Editing a nanobody against a Pseudomonas DUF1654 protein

The target is a DUF1654 domain-containing protein from Pseudomonas, possibly represented here by just one domain.

Target sequence: MNHTASIPALPTAYDLLNTRIQRIIHAPAAQQACQACISRLPGEDEGDWAHLLESFDRSNQWLLDPQRDGSIVLRWSSAA

The binder is a nanobody, numbered sequentially along its chain rather than by an antibody scheme.

Starting sequence: QVQLQESGGGLVQSGGSLRLSCAASRNSSRILTMGWYRQAPGNQRELVASINRAGDTKYVDSVKGRFTISRDIAENTVYLQMNSLNPEDTAVYYCKGLTLSGGGLSTYWGKGTQVTVSS

This is the structural model for those sequences.
Amino acid sequence: MNHTASIPALPTAYDLLNTRIQRIIHAPAAQQACQACISRLPGEDEGDWAHLLESFDRSNQWLLDPQRDGSIVLRWSSAA
Amino acid sequence: QVQLQESGGGLVQSGGSLRLSCAASRNSSRILTMGWYRQAPGNQRELVASINRAGDTKYVDSVKGRFTISRDIAENTVYLQMNSLNPEDTAVYYCKGLTLSGGGLSTYWGKGTQVTVSS
């Protein structure tokens, strides 16, 4: 059994998805507009996507605005 | 497909109370945040109150302390208790539901219920 100093766990598919969405949210244009358009990319798991959307809904900081083309406009308030 | 049906609107005198209900017709989809919006003639539709599945709520400032949103998750029903009503609360009140099915997110609206508060 390997007892070396902790090796960081590899990111899960969900972690990669969340990182991609966080980068979109934090892009300068999105921060200026207090909104971003997000969608699931080919190859991303539908269950992971659903879980991400539920997490936004539970945090109560986001408005999820589904579009006819299947994308979602995510809106928030400037706290500053 | 989800259908939302509001009830409980009507005519009431200033200072009065009403309780709105909104029931979703389908409970196989996961219904996330539900809420109430209102639209007076000549105005844009505005959020009044919302509640997510965890019970976290939001209210527009003008109704805080007077309106209470609540939810029965098992029945997919949301309620709005409206106390201390004044004529500025007069509007059509719409129920909104955000639903999730297989990664697809959709918004559903009820047909609306009229609330009229006389002075």

The target's site spans a helical stretch (E46, W49, A50, L53, E54, D57, R58), a loop (N60, Q61, W62) and strand residues (L63, L64, P66, I72). The nanobody's CDR1 and CDR2 loops meet its polar side, while CDR3 covers the more hydrophobic part. All structures and outcomes here are computational predictions, untested by experiment. Each mutant is built on, and compared with, the best design so far.

The sequence containing L98I and G103I, both in CDR3, is predicted to bind much more loosely. Binder L98 rests against the target's L64 and P66, while G103 grazes the helix around W49. Isoleucine branches next to the backbone and could crowd either spot, but the mutant has no reliable placement to show which.

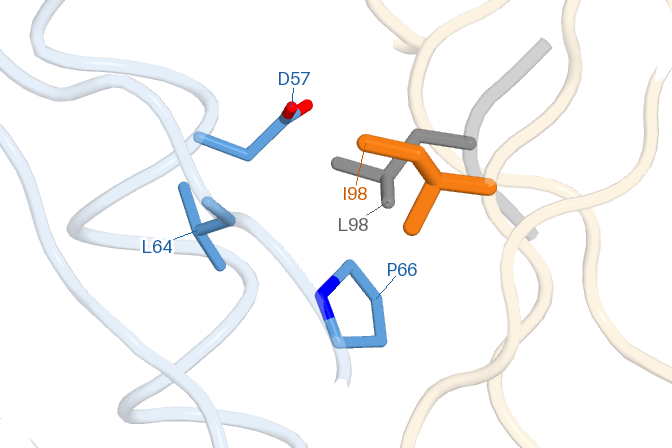
L98I near target D57, L64 and P66, with old side chains gray, new ones orange and target residues blue in all close-ups. Throughout, dashed lines are the polar contacts of just the one model drawn; a bond that most other predictions lack is treated as absent in the text.

The mutant with N52Y, K96M, L105W and T107L behaves as a severely compromised binder in the prediction, with no dependable docking. Binder N52 hydrogen-bonds to the backbone of target D57 and R58, and L105 nestles among target L53, L64, P66 and I72. Large rings may fit neither place. Binder K96, skimming target L63, and T107, against target P66, also change, so blame cannot be assigned.

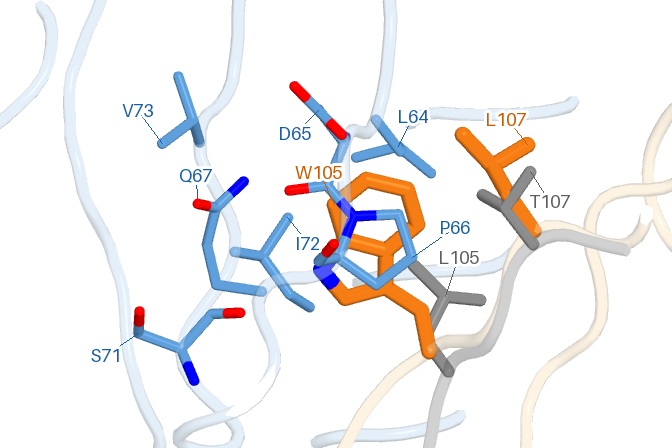
L105W and T107L laid onto the earlier pose, near target L64, P66 and I72.

In silico, L32G with G103A should lower affinity sharply. Binder L32, in CDR1, lies against target D57. Glycine removes that side chain and loosens the backbone, plausibly a larger disturbance than adding a methyl at 103, though the mutant's position is too uncertain to tell.

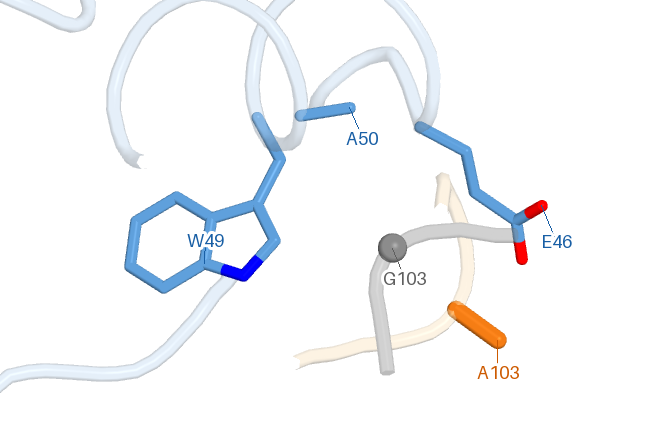
G103A near target E46, W49 and A50.

With R30Y and T33A applied, predicted binding is greatly reduced. Binder R30 forms a salt bridge with target E54, and T33 hydrogen-bonds to target D57 through both backbone and side chain. The edits remove a charge and a hydroxyl suited to these acids, and no convincing complex emerges.

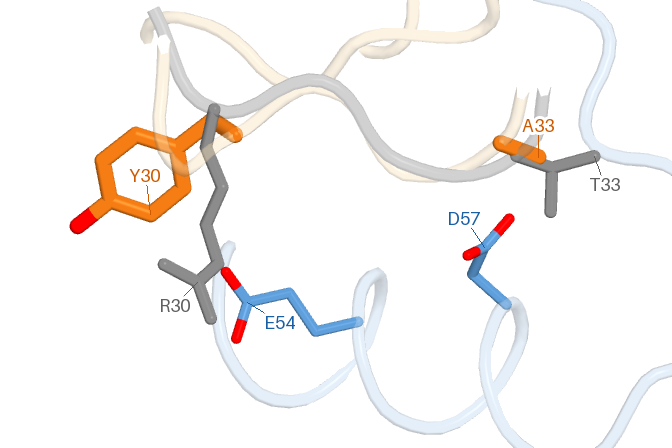
R30Y and T33A laid onto the earlier pose, near target E54 and D57.

The sequence containing L32I and T33V is expected to bind far more weakly. Both edits look conservative, yet both alter residues holding target D57, and the binding mode becomes uncertain. Valine has threonine's shape without its hydroxyl, which suggests that shape alone may not satisfy this aspartate.

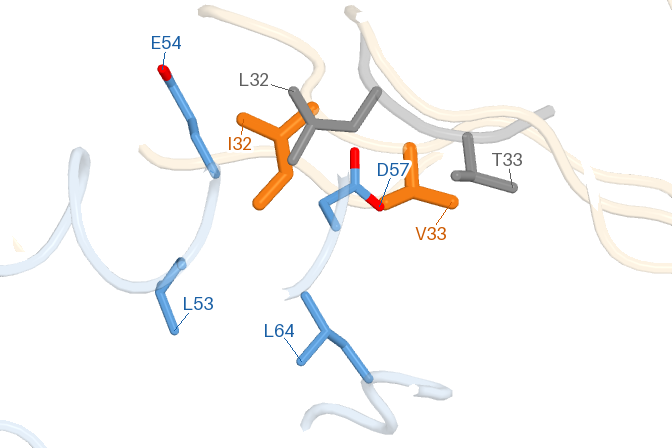
L32I and T33V near target L53, E54, D57 and L64.

Mutant R30Y with N52Q is modelled as a much poorer binder, again without a trustworthy placement. Tyrosine cannot replace the salt bridge to target E54. Glutamine keeps the amide of binder N52, but its extra carbon may overshoot the target backbone at D57 and R58.

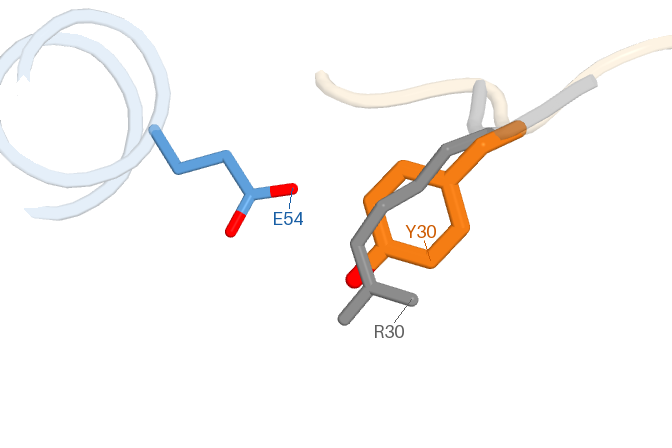
R30Y laid onto the earlier pose, near target E54.

In silico, N52S with L100A should cut affinity steeply. Serine may be too short for the backbone bonds that binder N52 makes, and alanine removes most of the CDR3 leucine covering target A50 and E54. Either loss could explain why the model cannot settle on a complex.

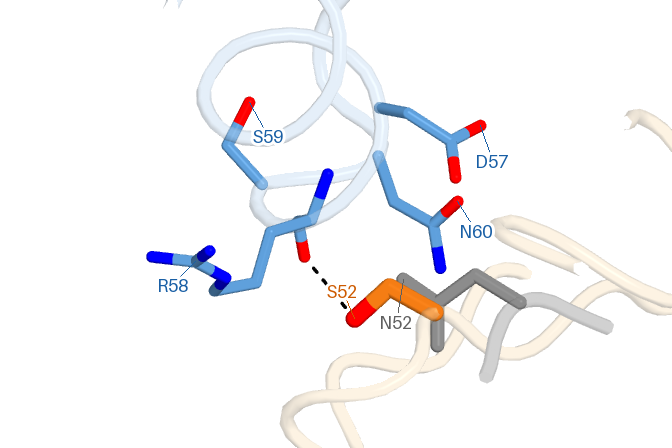
N52S near target D57, R58, S59 and N60.

With L100F and S106F applied, binding is presumably reduced. The new ring at binder position 100 lies on target A50 and L53 instead of A50 and E54, while binder R30 gains packing against E54. F106 only brushes target P66, as serine did. The added bulk seems to rearrange contacts without improving the fit.

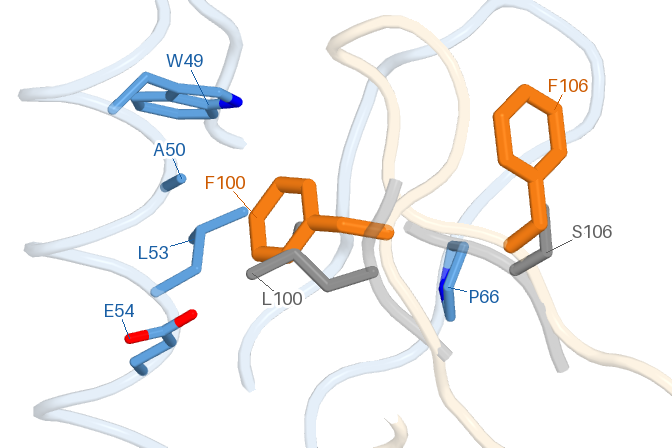
L100F and S106F near target W49, A50, L53, E54 and P66.

The sequence containing T33Q, L100I, G103R and T107S is predicted to bind much less tightly. It changes the binder's partners for target D57, A50, E54 and P66 at once, and puts a long, charged side chain where glycine skirted the helix. With no credible docking, these effects cannot be separated.

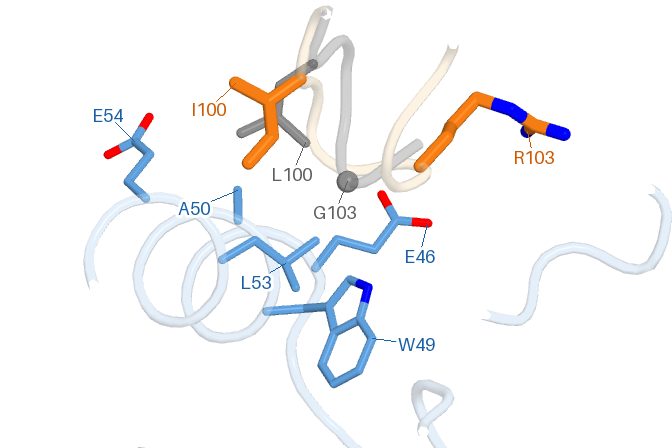
L100I and G103R near target E46, W49, A50, L53 and E54.

Mutant R30K with D56N behaves as an improved binder in the prediction. Binder K30 keeps the salt bridge to target E54 and also packs against it. In CDR2, N56 still rests on target N60 and adds a hydrogen bond to the backbone of target R58. Asparagine can donate such a bond where aspartate cannot, and it removes a negative charge near an acidic surface. Either edit may help, and both are carried forward.

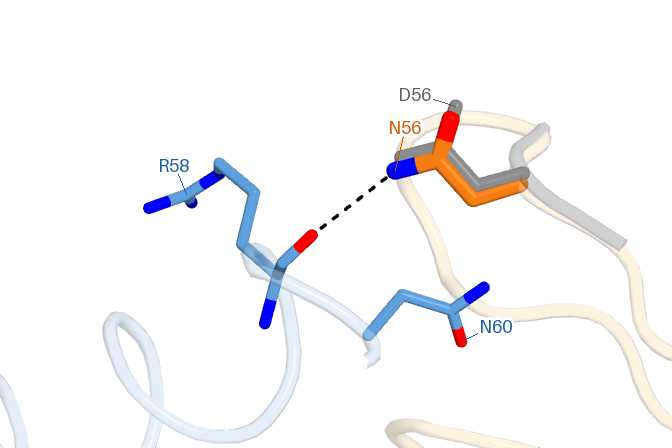
D56N near target R58 and N60.

In silico, N52V with T57H should weaken binding greatly. Valine's side chain cannot hydrogen-bond to the backbone of target D57 and R58, and histidine adds bulk where binder T57 only grazes target N60. No reliable complex is found, as with the earlier mutants that replace binder N52.

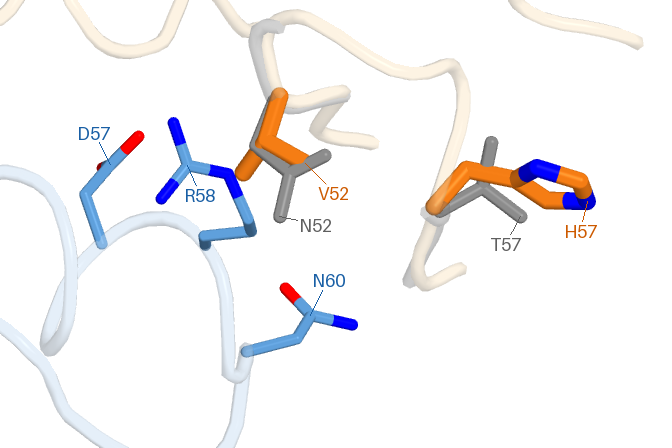
N52V and T57H laid onto the earlier pose, near target D57, R58 and N60.

With L100R and L105Q applied, expected binding falls drastically, and the nanobody's position becomes unclear. Both binder leucines give way to polar residues. Arginine might in principle pair with target E54, but glutamine is a poor match for the hydrophobic pocket of target L53, L64, P66 and I72.

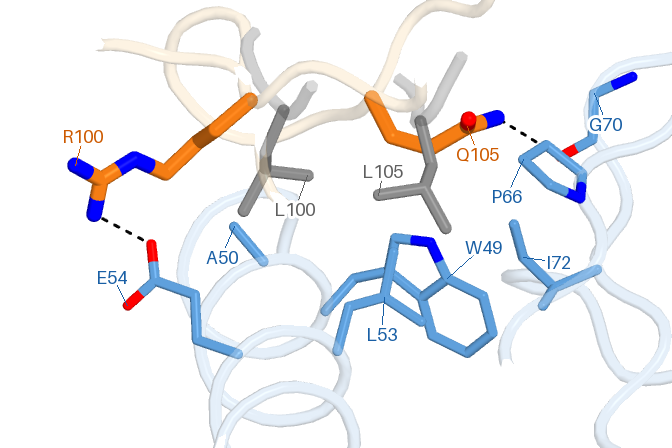
L105Q and L100R near target A50, L53, E54, P66 and I72.

The sequence containing L32A, L98E, L100I and L105I is computed to bind far more loosely, without a dependable placement. Every edit replaces a binder leucine that lies against the target. A charge beside target L64 and P66 seems especially costly, although the shortened residue 32 and the reshaped 100 and 105 could all contribute.

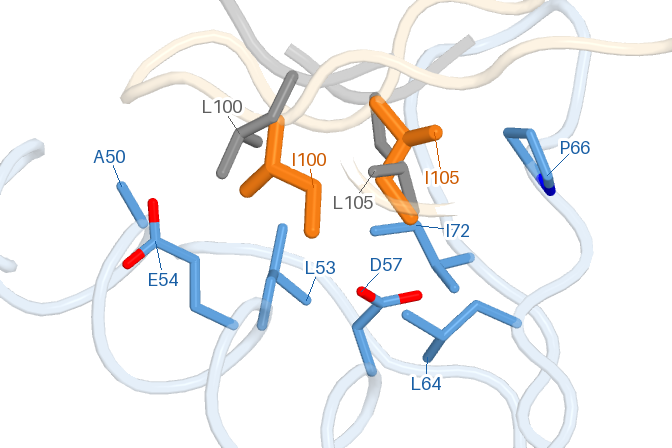
L105I and L100I near target A50, L53, E54, L64, P66 and I72.

Mutant T33I with L98N is predicted to be a badly compromised binder. Isoleucine offers target D57 no hydroxyl, while asparagine brings a polar group to target L64 and P66. Each edit opposes the local chemistry, which probably explains the lack of a convincing complex.

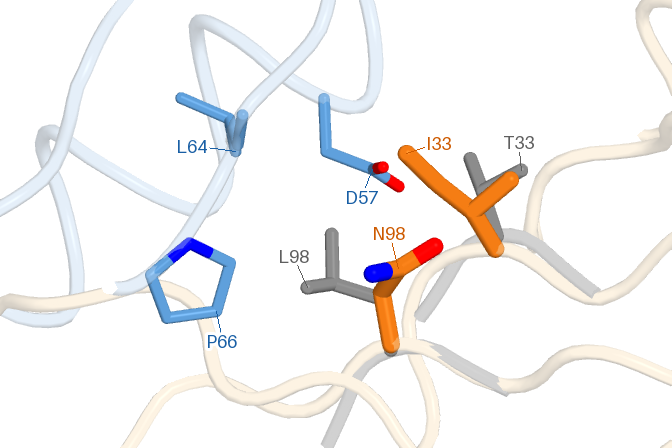
T33I and L98N laid onto the earlier pose, near target D57, L64 and P66.

In silico, G55L with G103A should raise affinity. In the best design so far, binder G103 makes a backbone hydrogen bond to target W49; A103 packs against target E46 instead, and binder K30 loses its packing on target E54. Position 55 has no lasting target contact before or after. Replacing glycines may stiffen the loops, and the tolerance of alanine here points toward L32G as the earlier problem. Both edits are kept.

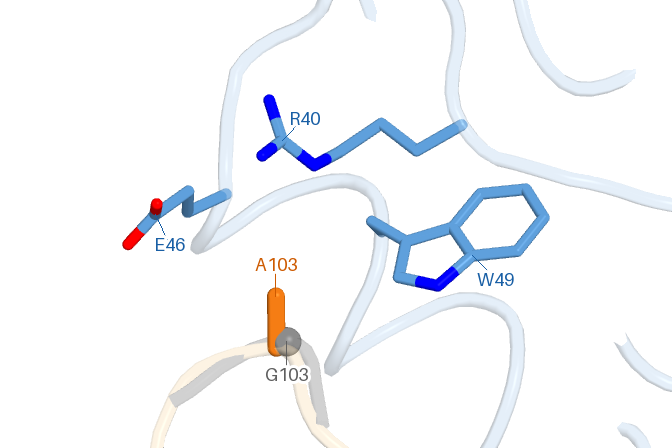
G103A near target R40, E46 and W49.

With I31V, A54G, L55S and T107A applied, binding is presumably much reduced. Binder positions 31 and 55 still make no sustained contact, and 54 still just skims target R58. A107 settles onto target P66, which threonine now only grazes, while binder A103 loses its contact with target E46. These small shifts do not explain so large a drop.

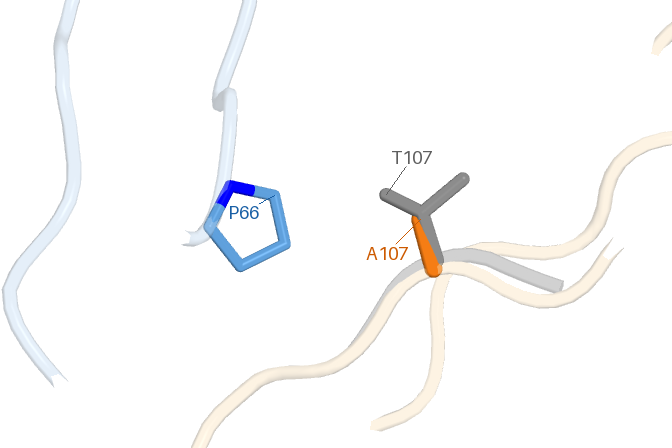
T107A near target P66.

The sequence containing N52G and L98V is expected to bind far less tightly. Glycine removes the amide that holds the backbone of target D57 and R58, and valine shortens the reach toward target L64 and P66. The mutant cannot be placed reliably, perhaps because the polar and hydrophobic sides weaken together.

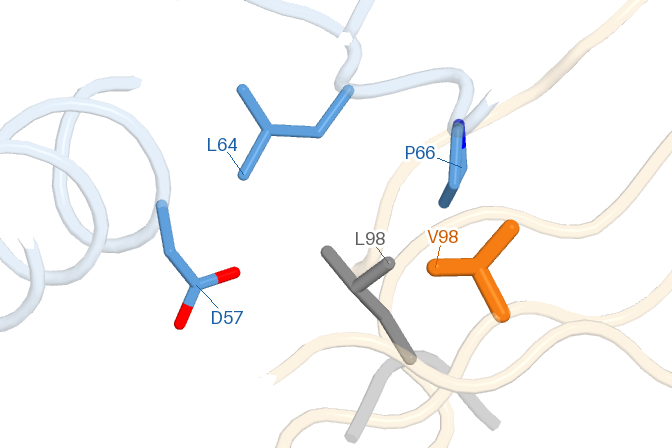
L98V near target D57, L64 and P66.

Mutant I31V with T99V, S101R and G104V is modelled as a stronger binder, and all these edits are retained. None of these binder positions touches the target consistently before or after, so contacts do not account for the gain. The CDR3 valines may steady the loop, or arginine may suit the acidic target from a distance.

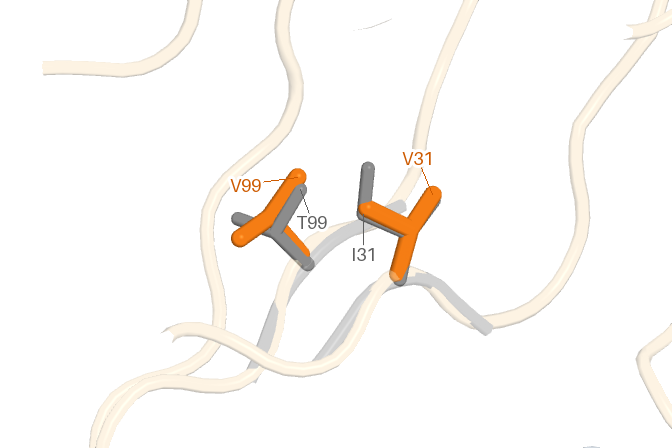
I31V and T99V, with no target residue close enough to draw.

In silico, S29G, A54G, S106N and T107A together should leave affinity about the same, and they are not kept. Binder position 29 still has no stable contact, while 54 and 106 still only brush target R58 and P66, respectively. Binder A107 gains packing on target P66 and K30 on target E54, but N56 loses its bond to the target backbone, so gains and losses may cancel. Since A54G and T107A are tolerated here and I31V is already present, L55S becomes the suspect in the earlier drop, although the backgrounds differ.

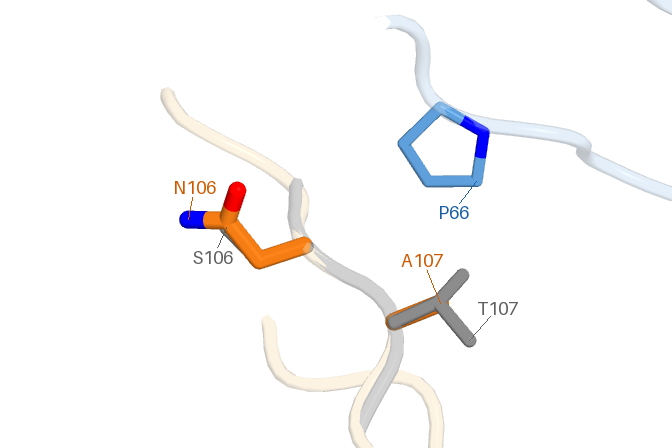
T107A and S106N near target P66.

The best design overall carries R30K, I31V, G55L, D56N, T99V, S101R, G103A and G104V. It is predicted to bind far better than the start, with a confidently modelled interface.

Final sequence: QVQLQESGGGLVQSGGSLRLSCAASRNSSKVLTMGWYRQAPGNQRELVASINRALNTKYVDSVKGRFTISRDIAENTVYLQMNSLNPEDTAVYYCKGLVLRGAVLSTYWGKGTQVTVSS

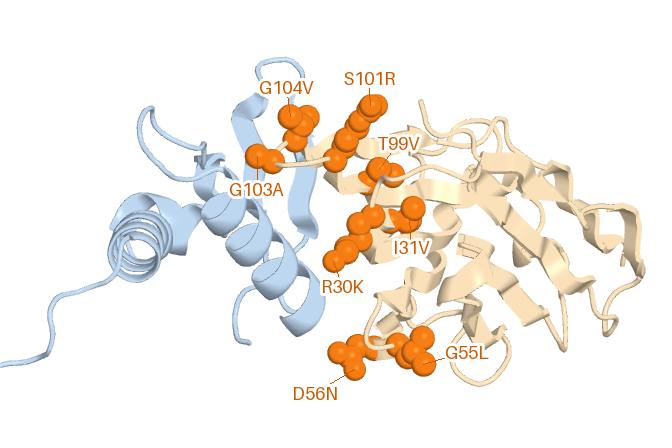
The final complex, with the target pale blue, the binder pale orange and side chains that differ from the start as orange spheres.

On the target's polar side, the predictions favor a positive residue at binder position 30 for target E54, and leucine at 32 with threonine at 33 for target D57. They favor asparagines at binder 52 and 56 for the target backbone around D57 and R58, with binder T57 and K58 hydrogen-bonding to target N60. On the hydrophobic side they favor leucines: binder 98 on target L64 and P66, 100 on target A50 and E54, and 105 among target L53, L64, P66 and I72. A small alanine at binder 103 fits beside target E46.

Because edits always come in groups, each preference is an inference. Still, the predictions argue against removing the charge at binder 30, replacing T33 or N52, or making the contacting leucines smaller, bulkier, polar or branched near the backbone. They favor preserving that core, refining the polar contacts at its edge and varying the loop positions around it.